Side-chain swaps in a minibinder against a Pseudomonas beta barrel protein

The starting design was a 75-residue minibinder that laid a five-stranded sheet against a site made mostly of the target's own strands. The target was a Pseudomonas protein annotated as transferrin-binding protein B C-lobe/N-lobe beta barrel domain-containing protein, possibly represented here by a single domain. All structures and binding outcomes described here were computed, and none was measured.

Target sequence: MSSINGTYVSYNSDAKLVVTDGNDSNGSFGGQLTQAGVNYNVTGHYHFQNSTGQPTIIAFTGYNDGHGYVTFAAFSPDHNYGKLRASGSRTTFDGQVVGLGGEFVKQ

Starting design: DDDNFKLKREYKTDDMYSMILESEDGVYVIEMIKLGDQIVVILSYIKDNEISQLIITSDATDFDEALKEVFELIN

Computed backbone of the complex, before any changes:
């Protein structure tokens, strides 16, 4: 029932984030990230800052048992989640880390 | 005074750790991945509509040890 739920697309990181099960009481969510054709199971959390106009802070991690991990930190400049400005990484099981940036736009 | 942090969110599994940590004028997001005998740390700082990020590979044996290293960097 949270407004964070939905589908977000980032063209510059070749990624699609589907957020489900957002819970405004504890700031948790689940979902899936498809990045460069690989689907990751996502767990995330978000924090409402107490001042009007402060962005919501978002962190999520994703796992694929054949490809490794993704991590993202992001913020939403307002509480409507129209855009998320994000920075993240893909970490392979052999420890290689590739930076991912992006702006996720809610569909 | 200027190292006052407030833990806002925390999530931990056997191989992943995530934390949102509020500071005086910005927010840290700390994400960790345990890979064999190493921990990959992705440290993000969000302030003034910007994200800066630092990636660290640590020889720490658990997330608590790696987190101590992170706190040394951000204090």

The binder's first two strands, through Lys8, Arg9, Ile20 and Glu22, covered the target's stretch from His45 to His47. Its third strand ran from Val27, beside target Ile57, to Ile33 and Leu35, beside target Tyr69. Binder Ile46, Asn49 and Ile51 gathered around target Phe75, while Gln53 on the fifth strand met target Ser87.

Design 1. Gln53→Arg outperformed the starting design in silico. The glutamine had hydrogen-bonded to target Ser87. Arginine bonded to that residue's backbone, lay against Gly88 and reached a further hydrogen bond with Ser89. Its length and hydrogen-bond donors probably suited this run of small residues, and the design became the current lead.

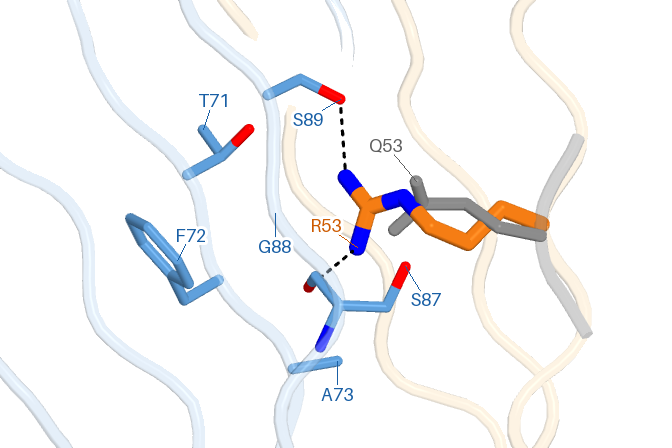
Gln53→Arg beside target Ser87, Gly88 and Ser89, with the old side chain in gray, the new one in orange and target residues in blue. Dashes in these pictures mark polar contacts in a single prediction; some don't hold up in repeat predictions, and the text doesn't count them.

Design 2. With Arg53→Val, predicted binding was far weaker than the current lead's. The model could no longer place the binder reliably, so valine's contacts are unknown. A short, nonpolar side chain cannot reproduce arginine's hydrogen bonds to target Ser87 and Ser89, which may have mattered in this lead. Arg53 stayed.

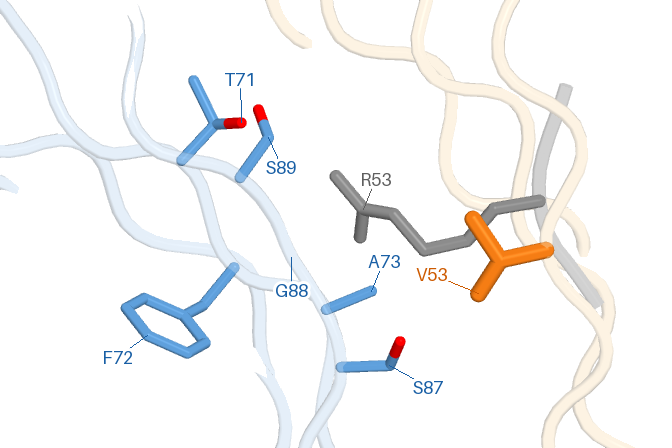
Arg53→Val near target Ser87, Gly88 and Ser89.

Design 3. Arg9→Leu with Ile33→Ser underperformed badly in silico. Arg9 had hydrogen-bonded to the backbone of target Asn26 and Tyr46, and Ile33 had rested against target Tyr69, Thr71 and Thr91. The swaps removed side-chain donors at one site and nonpolar bulk at the other. No dependable pose emerged, and this design alone could not assign the blame. Both were dropped.

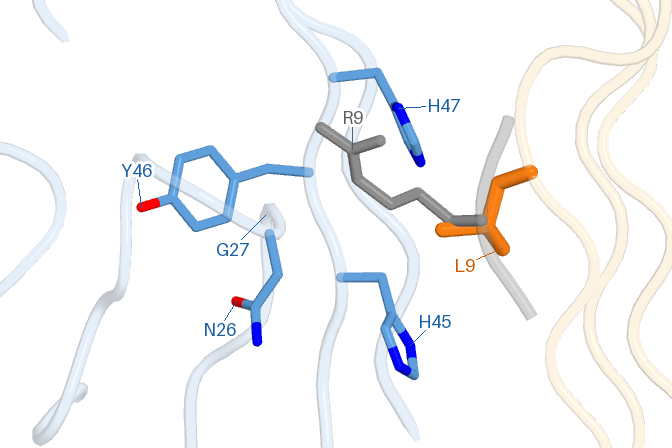
Arg9→Leu near target Asn26, Gly27, His45, Tyr46 and His47.

Design 4. Arg53→Tyr gave much weaker predicted binding. The binder's placement was too uncertain to read new contacts. A rigid ring may have followed target Ser87, Gly88 and Ser89 less well than flexible arginine, at least with the rest of the interface as it then stood. The current lead was kept.

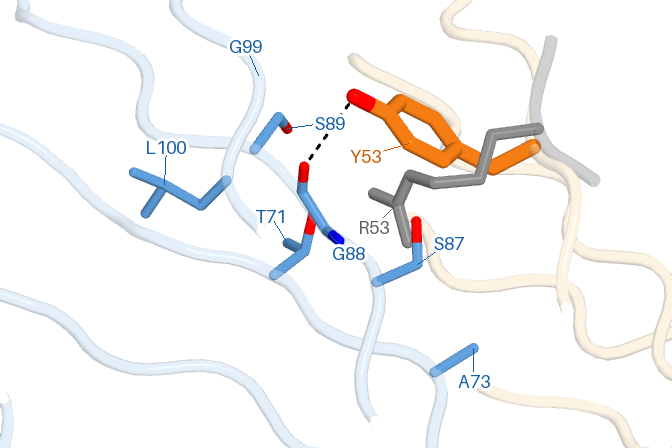
Arg53→Tyr near target Thr71, Ser87, Gly88 and Ser89.

Design 5. Glu22→Gly together with Val27→Leu underperformed the current lead in silico. Glycine lost the glutamate's hydrogen bond to target His47 and made no lasting contact, whereas leucine still met target Ile57 as valine had. The missing bond is a plausible cause, as is glycine's poor fit in a strand, but leucine may also have contributed. Neither swap was kept.

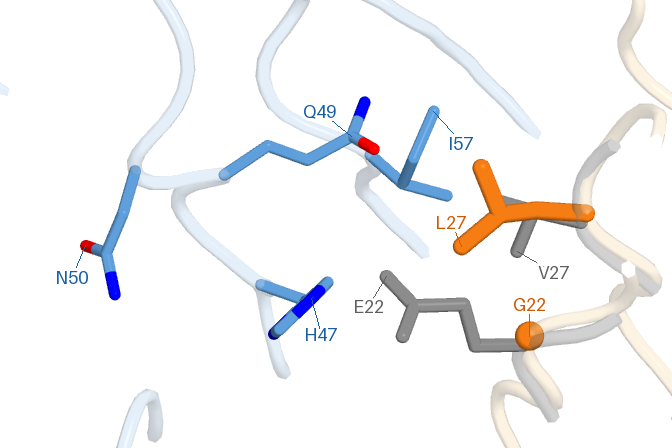
Glu22→Gly and Val27→Leu near target His47, Gln49 and Ile57.

Design 6. Predicted binding fell sharply with Ile46→Arg. The isoleucine, on the fourth strand, had sat against target Ile57 and Phe75; with arginine, the model found no trustworthy arrangement of the complex. Pushing a charge into this hydrophobic patch was probably costly, and Ile46 remained.

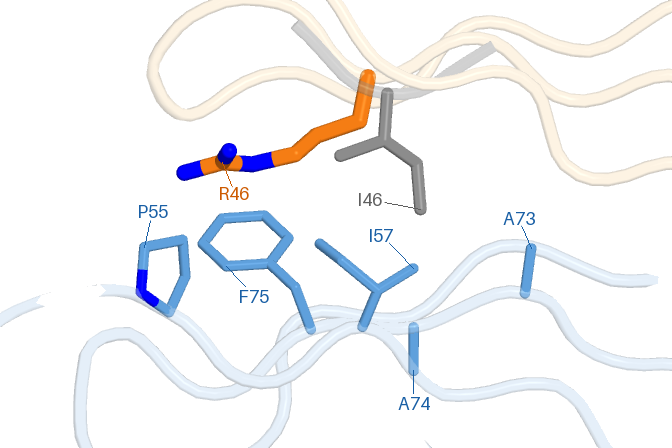
Ile46→Arg near target Ile57, Ala73 and Phe75.

Design 7. The pairing of Arg9→Phe and Ile42→Leu fell far below the current lead in silico, and its pose was unresolved. Phenylalanine could not replace arginine's hydrogen bonds to the target backbone at Asn26 and Tyr46. Ile42 had only grazed target Thr71 and Thr91, making position 9 the likelier culprit, though the swaps were not separated. Both were discarded.

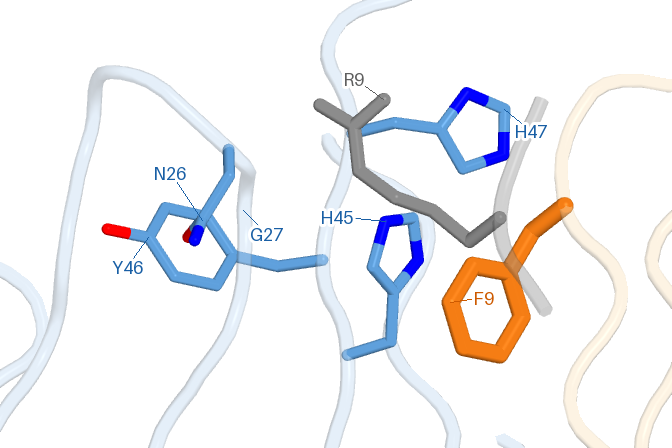
Arg9→Phe near target Asn26, His45, Tyr46 and His47.

Design 8. Ile20→Leu with Leu35→Gln made predicted binding far weaker. Leu20 kept target His45, Tyr46 and Ile57 but lost His47 and Ala59. Gln35 merely brushed target Tyr69 and Phe93, where leucine had fitted closely, and binder Asp15 also lost hold of Tyr69. Either the altered branching or the polar amide among aromatic rings could have been responsible. The lead was unchanged.

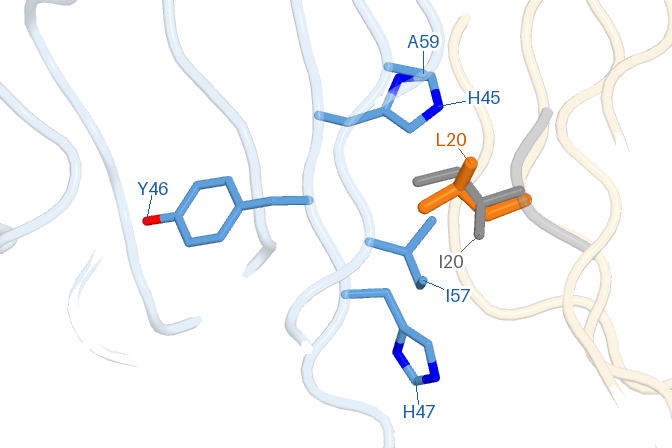
Ile20→Leu near target His45, Tyr46, His47, Ile57 and Ala59.

Design 9. Val27→Lys underperformed by a wide margin in silico. Lysine made only glancing contact with valine's partner, target Ile57, and the whole binder shifted. Binder Lys8 moved from target His47 to His45, and Arg9 traded its backbone bond at target Asn26 for one at Gly44. As with position 46, a charge beside Ile57 seemed poorly tolerated, so valine stayed.

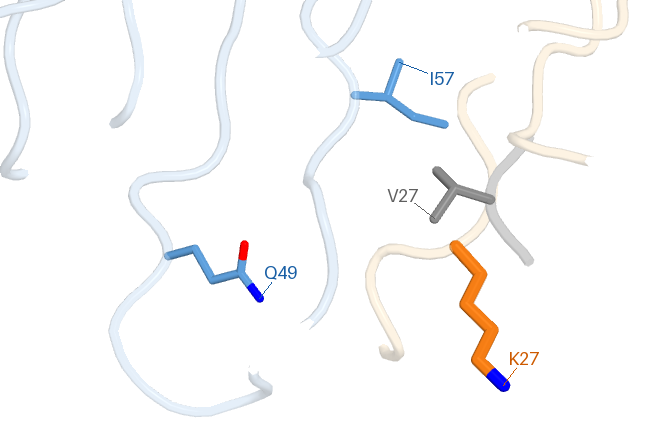
Val27→Lys near target Gln49 and Ile57.

Design 10. Arg9→Leu on its own left predicted binding much weaker, with no credible pose. This swap was therefore enough to cause a loss like that of design 3, leaving the effect of Ser33 unknown. Leucine and phenylalanine both lack side-chain donors, which suggests that Arg9's bonds to the target backbone helped anchor the binder. It was retained.

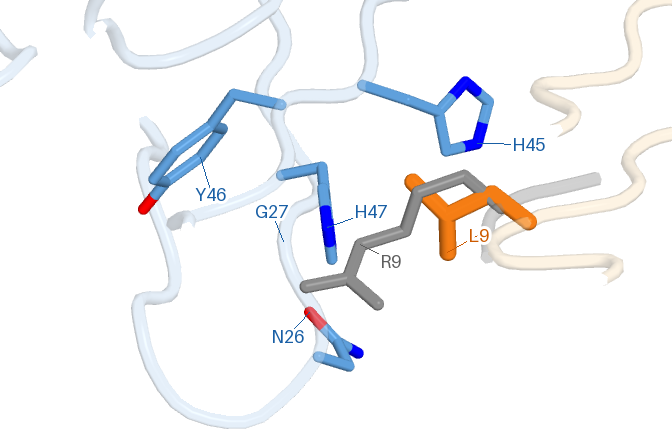
Arg9→Leu beside target Asn26, Gly27 and Tyr46.

Design 11. Leu35→Phe substantially underperformed the current lead in silico. The ring kept contact with target Phe93 but exchanged Tyr69 for Thr92. Binder Asp15 lost Tyr69 too, and Glu31 lost target Thr61, although Arg53 gained a hydrogen bond to target Thr71. Phenylalanine may have been too bulky to settle against Tyr69 and Phe93 together. The swap was rejected.

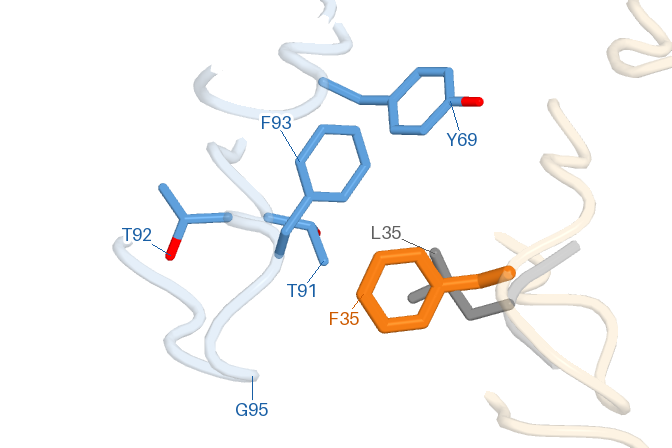
Leu35→Phe near target Tyr69, Thr92 and Phe93.

Design 12. After Glu50→Ala, predicted binding was essentially unchanged. Both side chains, on the fifth strand, only skimmed target Phe75, and small gains and losses of contact elsewhere had no evident net effect. The position appeared peripheral, and the current lead stood.

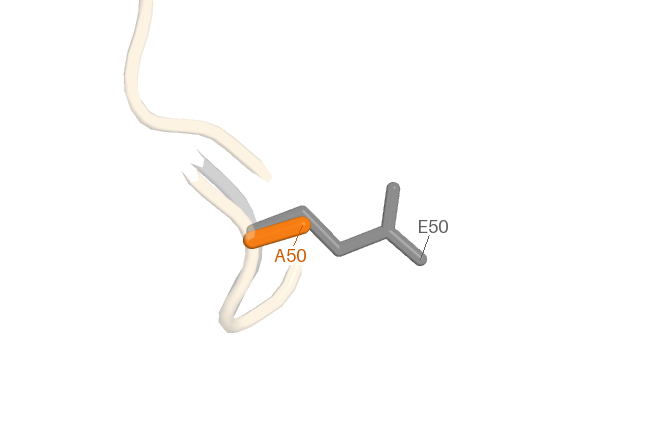
Glu50→Ala, with no target residue close enough to be drawn.

Design 13. Tyr11→Asn combined with Ile33→Leu gave weaker predicted binding. The smaller asparagine retained target His45 but lost Thr43, while leucine kept isoleucine's partners, target Tyr69, Thr71 and Thr91. Elsewhere, binder Asp15 parted from Tyr69 and Val29 from target Ala59. Losing the tyrosine ring may have mattered, but so may the changed shape at position 33. Neither swap went forward.

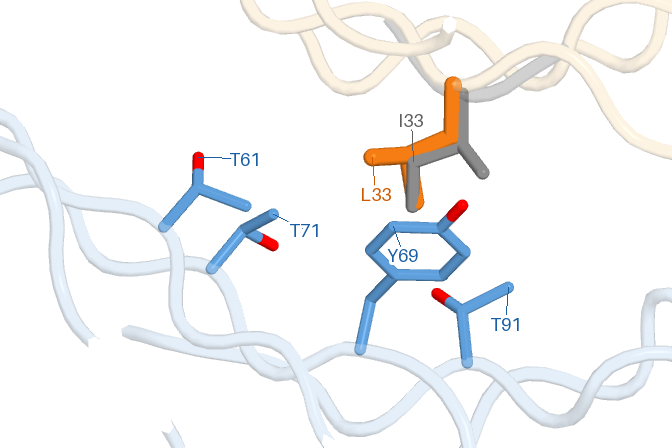
Ile33→Leu near target Thr61, Tyr69, Thr71 and Thr91.

Design 14. Glu31→Gln with Asn49→Met outperformed the current lead in silico. Glutamine kept glutamate's contacts with target Thr61 and Thr71 and added hydrogen bonds to the backbone of Phe60 and Phe72; an amide can donate to backbone carbonyls, which a charged carboxylate cannot. In the loop, Asn49 had rested on target Phe75, and the longer, nonpolar methionine spread across Pro55 and Pro77 as well. Either or both could have supplied the gain, and this design became the current lead.

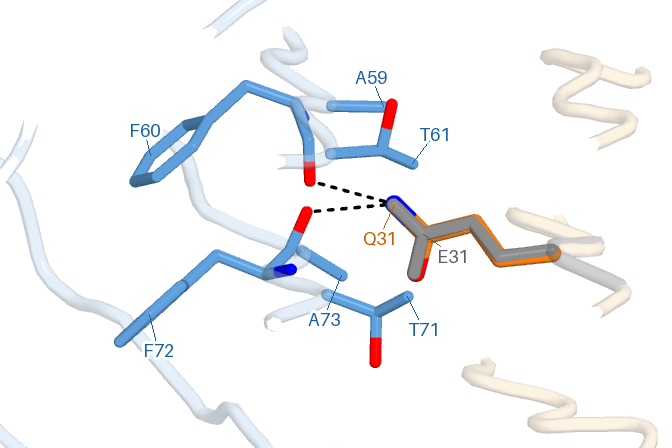
Glu31→Gln near target Phe60, Thr61, Thr71 and Phe72.

Design 15. Asp15→Lys and Leu35→Ile together performed about as well as the new lead in silico. Lysine gave up the aspartate's hydrogen bond to target Tyr69 and scarcely reached the ring. Isoleucine held both Tyr69 and Phe93 and added target Thr91, apparently preserving the fit that glutamine and phenylalanine had lost. With no clear gain, neither swap was adopted.

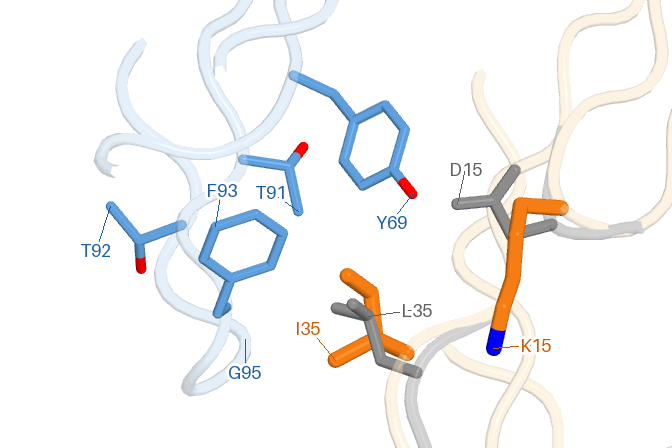
Asp15→Lys and Leu35→Ile near target Tyr69, Thr91 and Phe93.

Design 16. Asp15→Lys alone left predicted binding about level. The loop residue again lost its hydrogen bond to target Tyr69, and binder Gln31 slipped from target Thr61. The Asp15 bond thus seemed dispensable in this lead, so its loss is a doubtful explanation for designs 8, 11 and 13. The result also implied that Ile35 was roughly neutral. The lead stayed as it was.

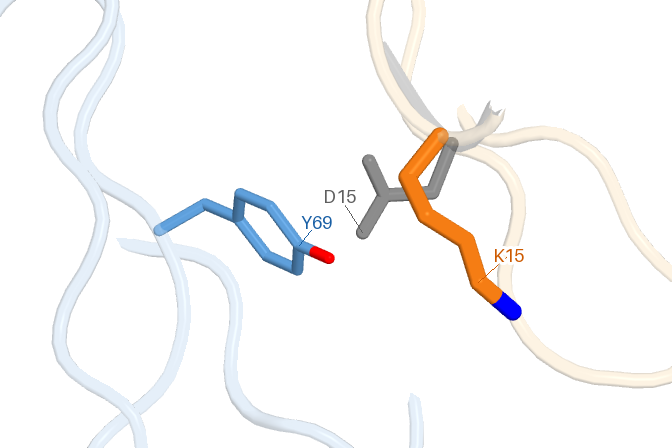
Asp15→Lys beside target Tyr69.

Design 17. Arg53→Tyr, now made alongside Gln31 and Met49, roughly matched the current lead in silico. Arginine had hydrogen-bonded to target Ser89 and the Gly88 backbone, whereas tyrosine made only faint contact with Ser87. The contacts do not explain why the swap cost so much less than in design 4. Perhaps the newer side chains made the binder less reliant on position 53. Arg53 was kept.

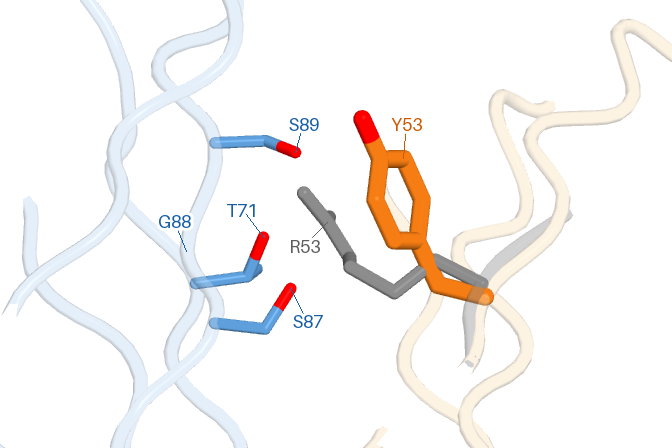
Arg53→Tyr near target Ser87, Gly88 and Ser89.

The best overall was design 14, carrying Gln53→Arg, Glu31→Gln and Asn49→Met. Its predicted binding was far stronger than the starting design's, and its interface was modelled with confidence.

Final design: DDDNFKLKREYKTDDMYSMILESEDGVYVIQMIKLGDQIVVILSYIKDMEISRLIITSDATDFDEALKEVFELIN

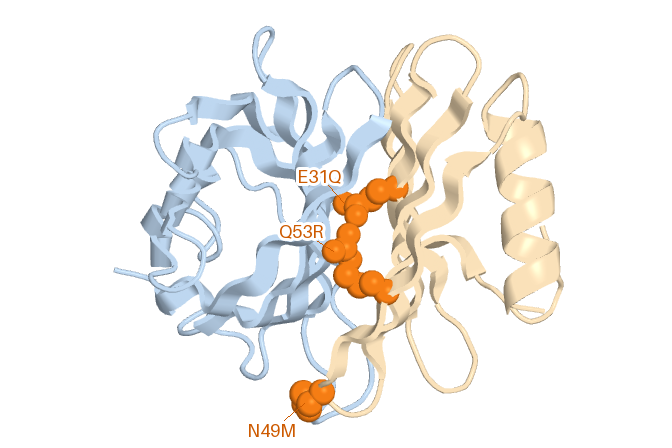
The final complex, with the target in pale blue, the binder in pale orange and the side chains that differ from the start as orange spheres.

For this target, the predictions favored hydrogen-bond donors that reach its backbone. Arginine at binder position 9 served Asn26 and Tyr46, and arginine at 53 served the stretch from Ser87 to Ser89, although it appeared less critical in the final lead. Glutamine at 31, bonding to target Phe60 and Phe72, was favored jointly with methionine at 49, covering target Pro55, Phe75 and Pro77.

The predictions also favored aliphatic side chains on the target's hydrophobic patches: binder Val27 and Ile46 against Ile57, and leucine or isoleucine at 35 against Tyr69 and Phe93. Binder Tyr11, Ile20, Glu22 and Ile33 looked worth keeping, though each was changed only in a pair, while positions 15 and 50 tolerated the swaps tried. The choices to avoid, by these predictions, were a positive charge at 27 or 46, a nonpolar side chain at 9, a bulky ring at 35 and, at least in the earlier lead, valine or tyrosine at 53.